Side-chain preferences of a minibinder against the HigA antidote protein

The binder covers a mixed surface on its target, a bacterial HigA family addiction module antidote protein: a hydrophobic patch of helical phenylalanines and leucines, bordered by acidic side chains, a short loop and an extended N-terminal segment.

Target sequence: MAQQTKAKLDFIHPGEILALDFLEPMKITAYQLSKSIGIQQTRISEVIADKRGITADTALRLSRYFGNSAQFWMNLQVQYDLRIAQEKNADVYAQISTVSVA

Starting binder, 64 residues: MPSLLDVFKDLAKKYRAAGMNDAQVKKESKKWFKENPPIFRGLSDKDQDFLLDFFLKILKKEEQ

Here is the predicted structure of the unmutated complex.
């Protein structure tokens, strides 16, 4: 059975998945991707470096290029954003009372 | 820090050593990934299959 650090998999930024699971294995550079999908190389580099999230426009372009769904990329971003927010502000959210239906 | 592809490669090595073919490796890897990384469970079934088929293609290409 493969042994791995499961806690690290809980916090994977979508840019990290793009870089390590798609670009590097296929030997595609940020420049090549930028030209292929029509996004500035600087923006691709910021996504890969975990400094910028994947927008709907970027997800649609990535899905055309790789052949997966735009939802693939958007769901990665949503799950990352929710986990980061929960890690940062859990106590804030726990203090909000659920509305009562009278 | 392992990528999802690195984890898949480790699983594939173990399952192949147990005599599994590519279809069986995909099936067992899917089961393993559904139990562990929340990010994988958040993908649709179609996108889960896409990712594992993609990982198998990469693995087989690297073994040429």
């Amino acid at each position: 059975m493969a042994q791995q650090t499961k806690a690290k998999l809980d916090f994977i930024h979508p840019g990290e998945i793009l870089a390590l699971d798609f670009l590097e294995p296929m030997k595609i550079t940020a420049y090549q991707l930028s030209k292929s999908i029509g996004i500035q190389q600087t923006r691709i580099s910021e996504v890969i470096a975990d400094k910028r999230g994947i927008t709907a426009d970027t997800a649609l372009r990535l899905s055309r290029y790789f052949g997966n769904s735009a939802q693939f990329w958007m769901n990665l971003q949503v799950q990352y954003d929710l986990r980061i927010a929960q890690e940062k502000n859990a106590d804030v959210y726990a203090q909000i009372s659920t509305v009562s239906v009278a | 820090m392992p990528s999802l592809l690195d984890v898949f490669k480790d699983l594939a090595k173990k399952y192949r050593a147990a005599g599994m073919n590519d279809a069986q490796v995909k099936k067992e890897s899917k089961k393993w990934f559904k139990e562990n990384p929340p990010i994988f469970r958040g993908l649709s079934d179609k996108d889960q299959d896409f990712l594992l088929d993609f990982f198998l293609k990469i693995l087989k290409k690297e073994e040429q």

Every effect described here comes from a computed assessment of a predicted complex, so neither the structures nor the outcomes are measured. Mutations are always in the binder, and each candidate is made from and compared with the current lead, the best design so far.

1. F55Y is predicted to be deleterious. F55, in the binder's fourth helix, rests against target D21, and tyrosine adds a hydrogen bond to that residue. However, backbone hydrogen bonds from binder L4 to target D21 and from binder G42 to target N75 disappear, which may outweigh the gain. The starting design remains the current lead.

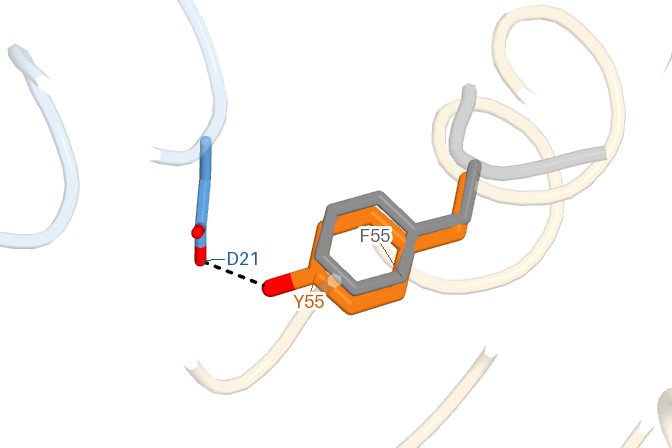
F55Y beside target D21, with the old side chain in gray, the new one in orange and the target in blue. In every panel, a dashed line is a polar contact in that particular model; some don't hold up in repeat predictions, and the text doesn't count them.

2. F50W is predicted to be strongly beneficial. Like the phenylalanine it replaces in helix 4, tryptophan lies against target F22, G67 and N68, but its ring NH also donates a hydrogen bond to the G67 backbone. A broad ring with a polar edge seems well suited to a place where hydrophobic surface meets a loop, even though binder L4 and G42 each give up a contact. W50 is carried forward.

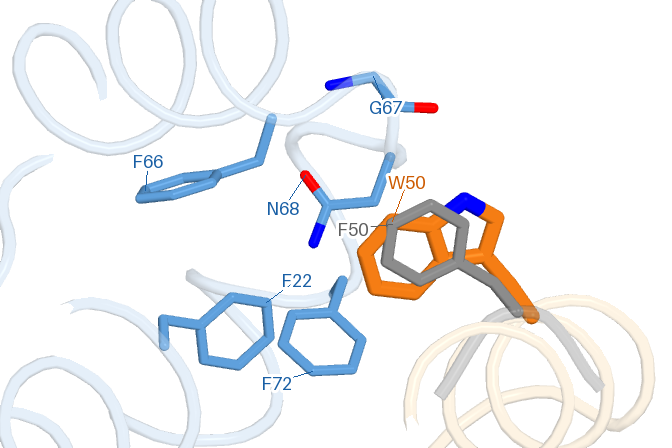
F50W with target F22, F66, G67, N68 and F72.

3. For F55D, the prediction is deleterious. A neutral ring against target D21 becomes a carboxylate close to another carboxylate, so charge repulsion is a likely cause. Binder S3 also loses its hydrogen bond to D21, and binder L51 its contact with target F22.

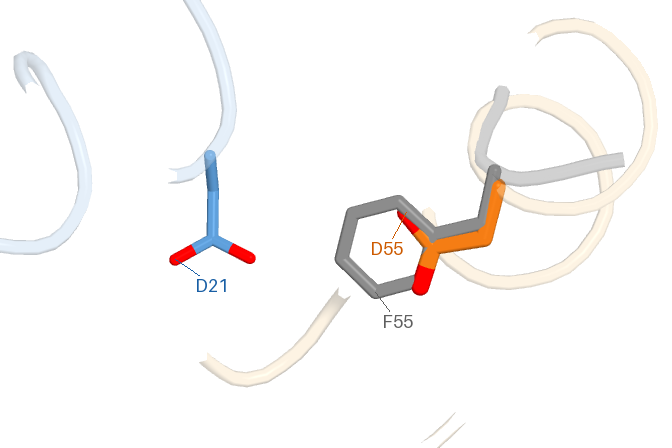
F55D next to target D21.

4. W50N comes out as strongly deleterious in the prediction. Asparagine makes no lasting contact with the target, giving up both the packing against target F22, G67 and N68 and the backbone hydrogen bond. Its amide is a capable donor, but is probably too short to reach.

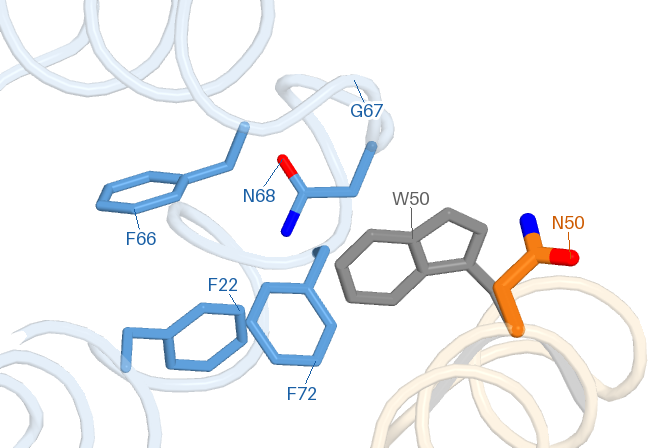
W50N with target F22, F72 and the segment from F66 to N68.

5. A strongly deleterious effect is predicted for W50I. The binder can no longer be placed reliably on the target, so there are no new contacts to interpret. Isoleucine lacks both the flat ring and the donor that tryptophan offers target G67, which suggests that hydrophobicity alone is insufficient here.

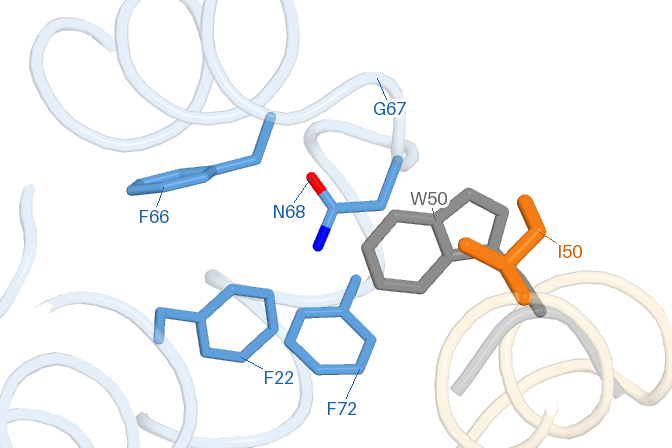
W50I shown with target F22, G67, N68 and their neighbours.

6. W50S/F54L is predicted to be strongly deleterious. Serine keeps none of the tryptophan's contacts. One turn along helix 4, F54 touches target F22 and M26, whereas leucine here reaches only F22. The other replacements of W50 make serine the main suspect, but this pair cannot separate the effects.

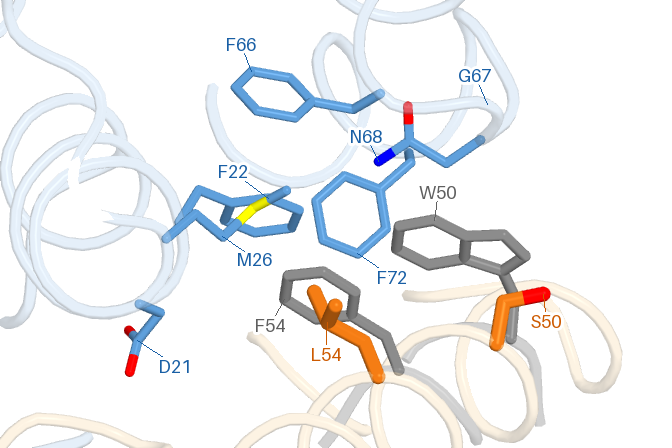
W50S/F54L with target residues including F22, M26, G67 and N68.

7. The prediction for D47L/F54I is strongly deleterious. In the current lead, D47 of helix 4 lies against target F72 and hydrogen bonds to target S69 and the F72 backbone. Leucine cannot make those bonds, and isoleucine removes the ring that meets target F22 and M26. The modelled placement is too uncertain to show which change matters more.

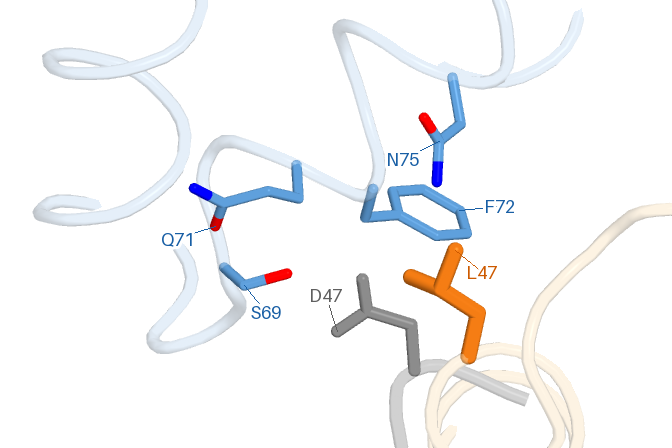
D47L with target S69, Q71, F72 and N75.

8. S3K is expected to be deleterious. In the binder's N-terminal loop, serine touches target L20 and hydrogen bonds to target D21. Lysine keeps the L20 contact but trades the hydrogen bond for a salt bridge with target E24. An ion pair at the end of a flexible side chain may be worth little here, though the contacts do not settle the cause.

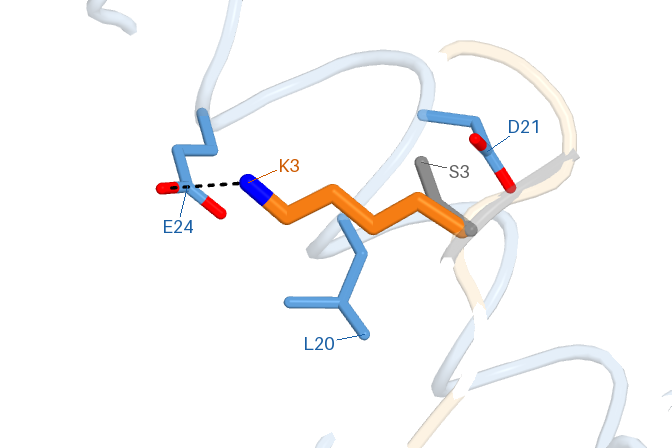
S3K near target L20, D21 and E24.

9. N36Q is predicted to be neutral. N36, in binder helix 2, contacts and hydrogen bonds to target K6, while the longer glutamine only grazes target L9. The K6 interaction therefore appears dispensable. With nothing gained, the current lead keeps N36.

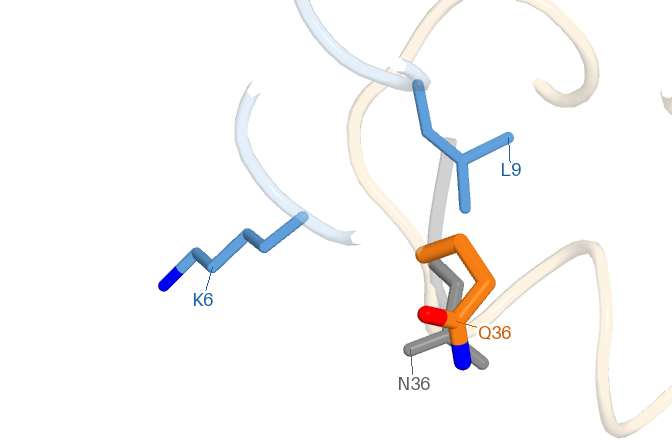
N36Q with target K6 and L9.

10. Together, L5A/L43Q are predicted to be deleterious. In helix 1, alanine preserves the backbone hydrogen bond to target D21 but loses leucine's contact with target P25. Binder L43, in the loop before helix 4, sits against target F72 and L76; glutamine lets go of L76 and hydrogen bonds to target N75 and the F72 backbone, while binder D47 loses its own bond to that backbone. The new polar contacts apparently fail to repay these losses, although neither mutation can be blamed alone.

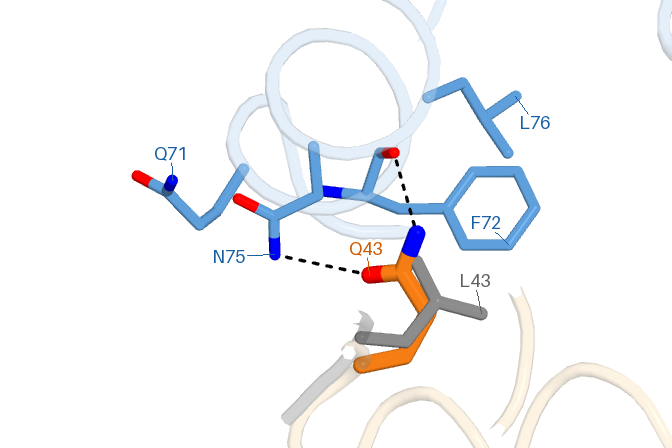
L43Q among target Q71, F72, N75 and L76.

11. L5D/F54L has a strongly deleterious predicted effect. Aspartate keeps the backbone bond to target D21, but drops the contact with target P25 and brings negative charge toward an acidic region. Leucine this time reaches both target F22 and M26, yet binder W50 loses its hydrogen bond to target G67. The damage may therefore extend beyond the mutated positions.

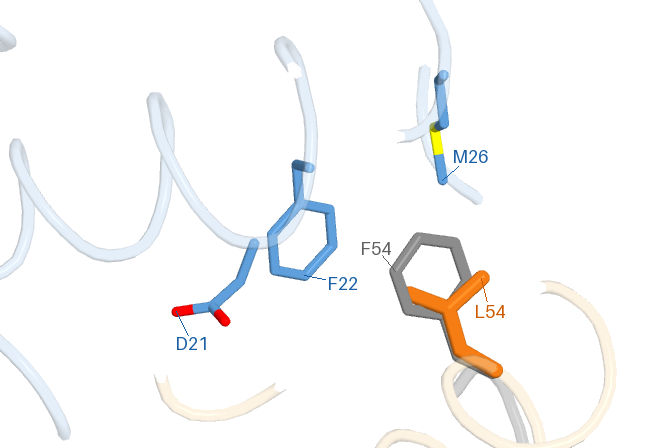
F54L with target D21, F22 and M26.

12. M1K/I39T is predicted to be beneficial. The binder's first residue moves from target K8 to a salt bridge with target E16. In helix 3, isoleucine's packing against target I12, I17 and L76 gives way to threonine's light contact with target L9, D10, I12 and L76. Meanwhile, binder L4 and V7 gain contacts with target I12 and L9, respectively. The charge pairing, a better seating of helix 1, or both could explain the gain, and the two mutations enter the current lead together.

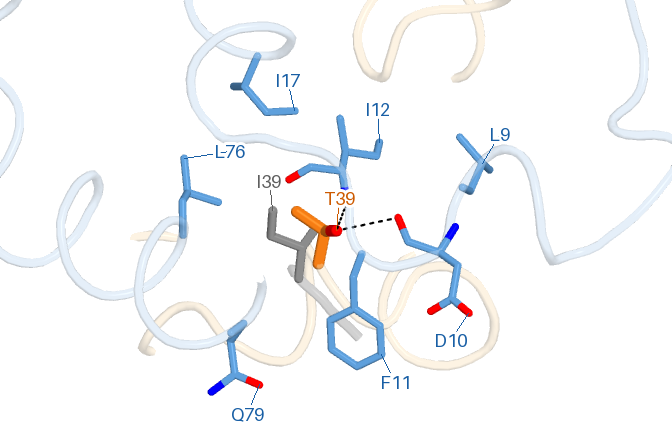
I39T with target residues including L9, D10, I12, I17 and L76.

13. P38R/D47M is deleterious in the prediction. Arginine in helix 3 adds a salt bridge to target D10, which proline only touches. Methionine lies against target Q71 and F72 but cannot reproduce aspartate's hydrogen bonds to target S69 and the F72 backbone. Losing those bonds is a plausible cost, consistent with candidate 7, though D47 is not changed alone in either.

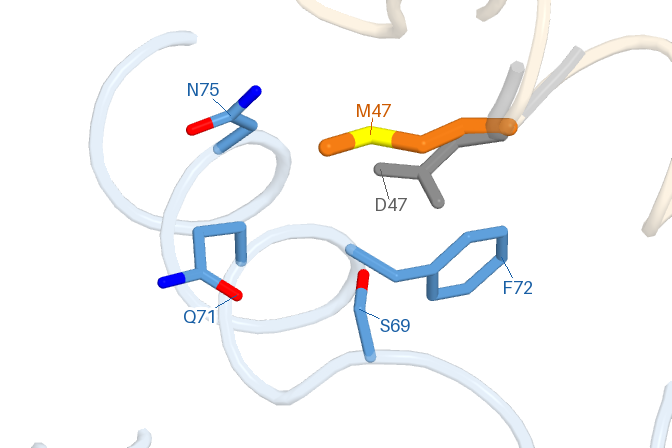
D47M beside target S69, Q71, F72 and N75.

14. W50S/F54Y is predicted to be deleterious. Serine again leaves the tryptophan's site unattended, while tyrosine keeps the contacts with target F22 and M26 and adds a hydrogen bond to the backbone of target D21. The penalty is smaller than for W50S/F54L, hinting that an aromatic ring suits position 54 better than leucine, although the two candidates come from different leads.

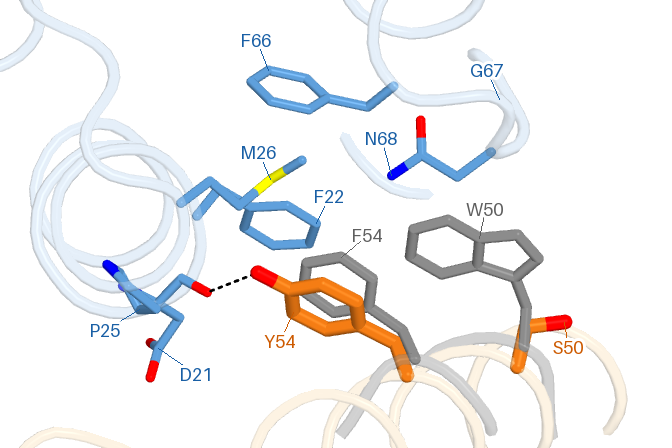
W50S/F54Y with target residues including D21, F22, M26 and G67.

15. The predicted effect of D6S is neutral. Neither aspartate nor serine at this helix 1 position engages the target consistently, so there is probably little to gain or lose. The current lead retains D6.

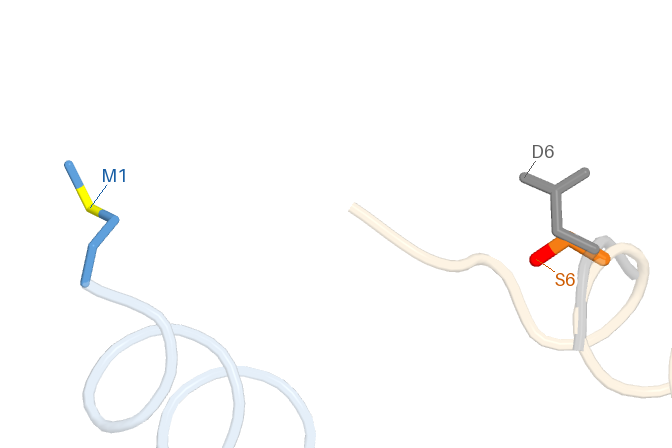
D6S shown with target M1.

16. A beneficial effect is predicted for P37S. Both proline and serine, in the loop between binder helices 2 and 3, touch target L9. The difference appears next door, where the backbone of binder N36 now hydrogen bonds to the backbone of L9. Removing the proline ring may free the loop to make this pairing, and S37 joins the current lead.

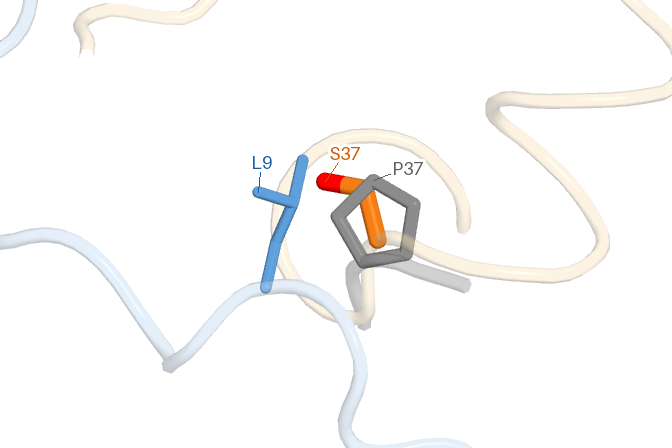
P37S against target L9.

17. S3N is predicted to be neutral. In the current lead, S3 simply touches target L20. Asparagine keeps that contact and adds hydrogen bonds to the L20 backbone and target D21, which may merely replace bonds to water. The mutation is not kept.

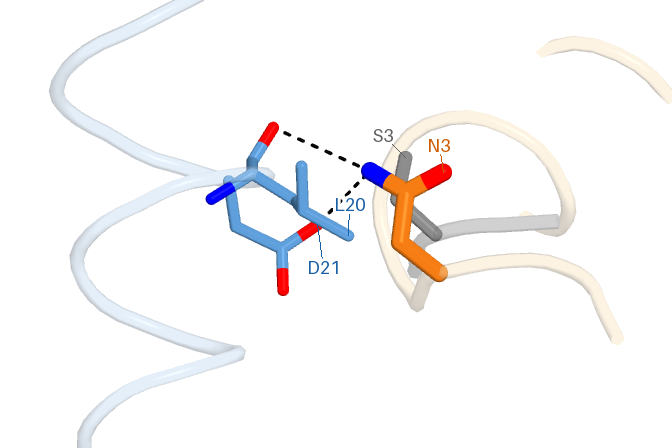
S3N with target L20 and D21.

18. F55N comes out neutral in the prediction. Asparagine gives up the ring's contact with target D21, and binder L51 loses touch with target F22, at no evident cost. F55 thus seems to contribute little in this lead, and the earlier penalties for tyrosine and aspartate may reflect what those residues introduce more than the loss of phenylalanine. F55 stays.

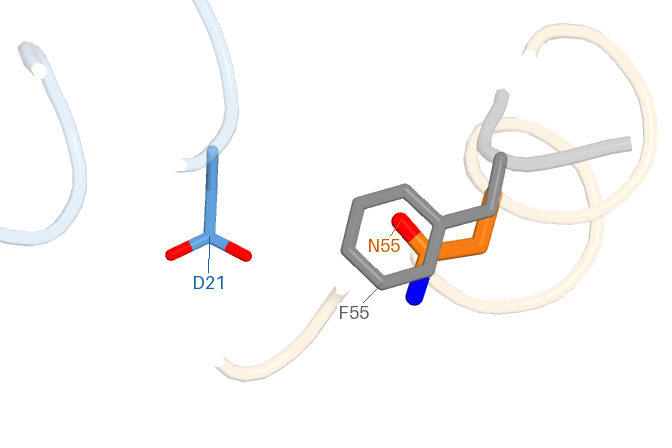
F55N near target D21.

The best design overall is candidate 16, which carries M1K/P37S/I39T/F50W and is predicted to be far better than the start.

Final sequence: KPSLLDVFKDLAKKYRAAGMNDAQVKKESKKWFKENSPTFRGLSDKDQDWLLDFFLKILKKEEQ

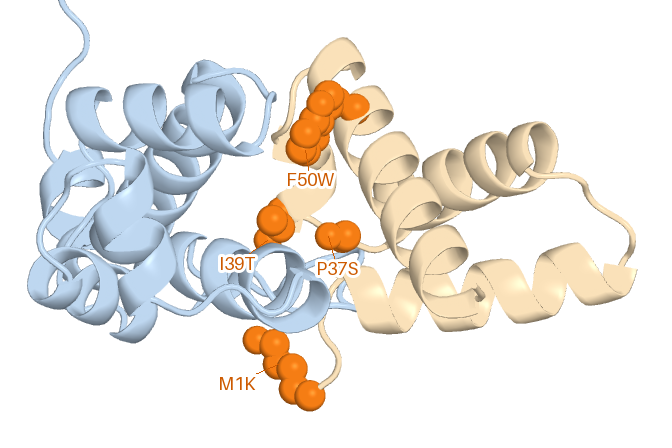
The final complex, with the target in pale blue, the binder in pale orange and side chains that differ from the start as orange spheres.

Above all, the predictions favor tryptophan at binder position 50, where it covers target F22, G67 and N68 and hydrogen bonds to the G67 backbone. Around it, the best design keeps hydrophobic L43, L51 and F54 over the patch formed by target F22, M26, F72 and L76, with binder D47 hydrogen bonding to target S69 and the F72 backbone. Support for leucine at 43, aspartate at 47 and an aromatic ring at 54 comes only from paired mutations, and that for L51 from contacts alone.

Elsewhere, the favored design relies on backbone hydrogen bonds, from binder L4 and L5 to target D21 and from binder N36 to target L9, the latter appearing when serine replaces proline at 37. Lysine at 1 and threonine at 39 are favored as a pair; in the final model T39 hydrogen bonds to the backbone of target I12, while the K1 salt bridge does not persist. Binder positions 3, 6, 36 and 55 each tolerate an uncharged polar replacement.

The predictions argue against shrinking W50, placing acidic side chains beside target D21, and using lysine at binder position 3 or tyrosine at 55. They also suggest that an added hydrogen bond or salt bridge is no gain in itself, particularly when existing packing or backbone bonds are lost along with it.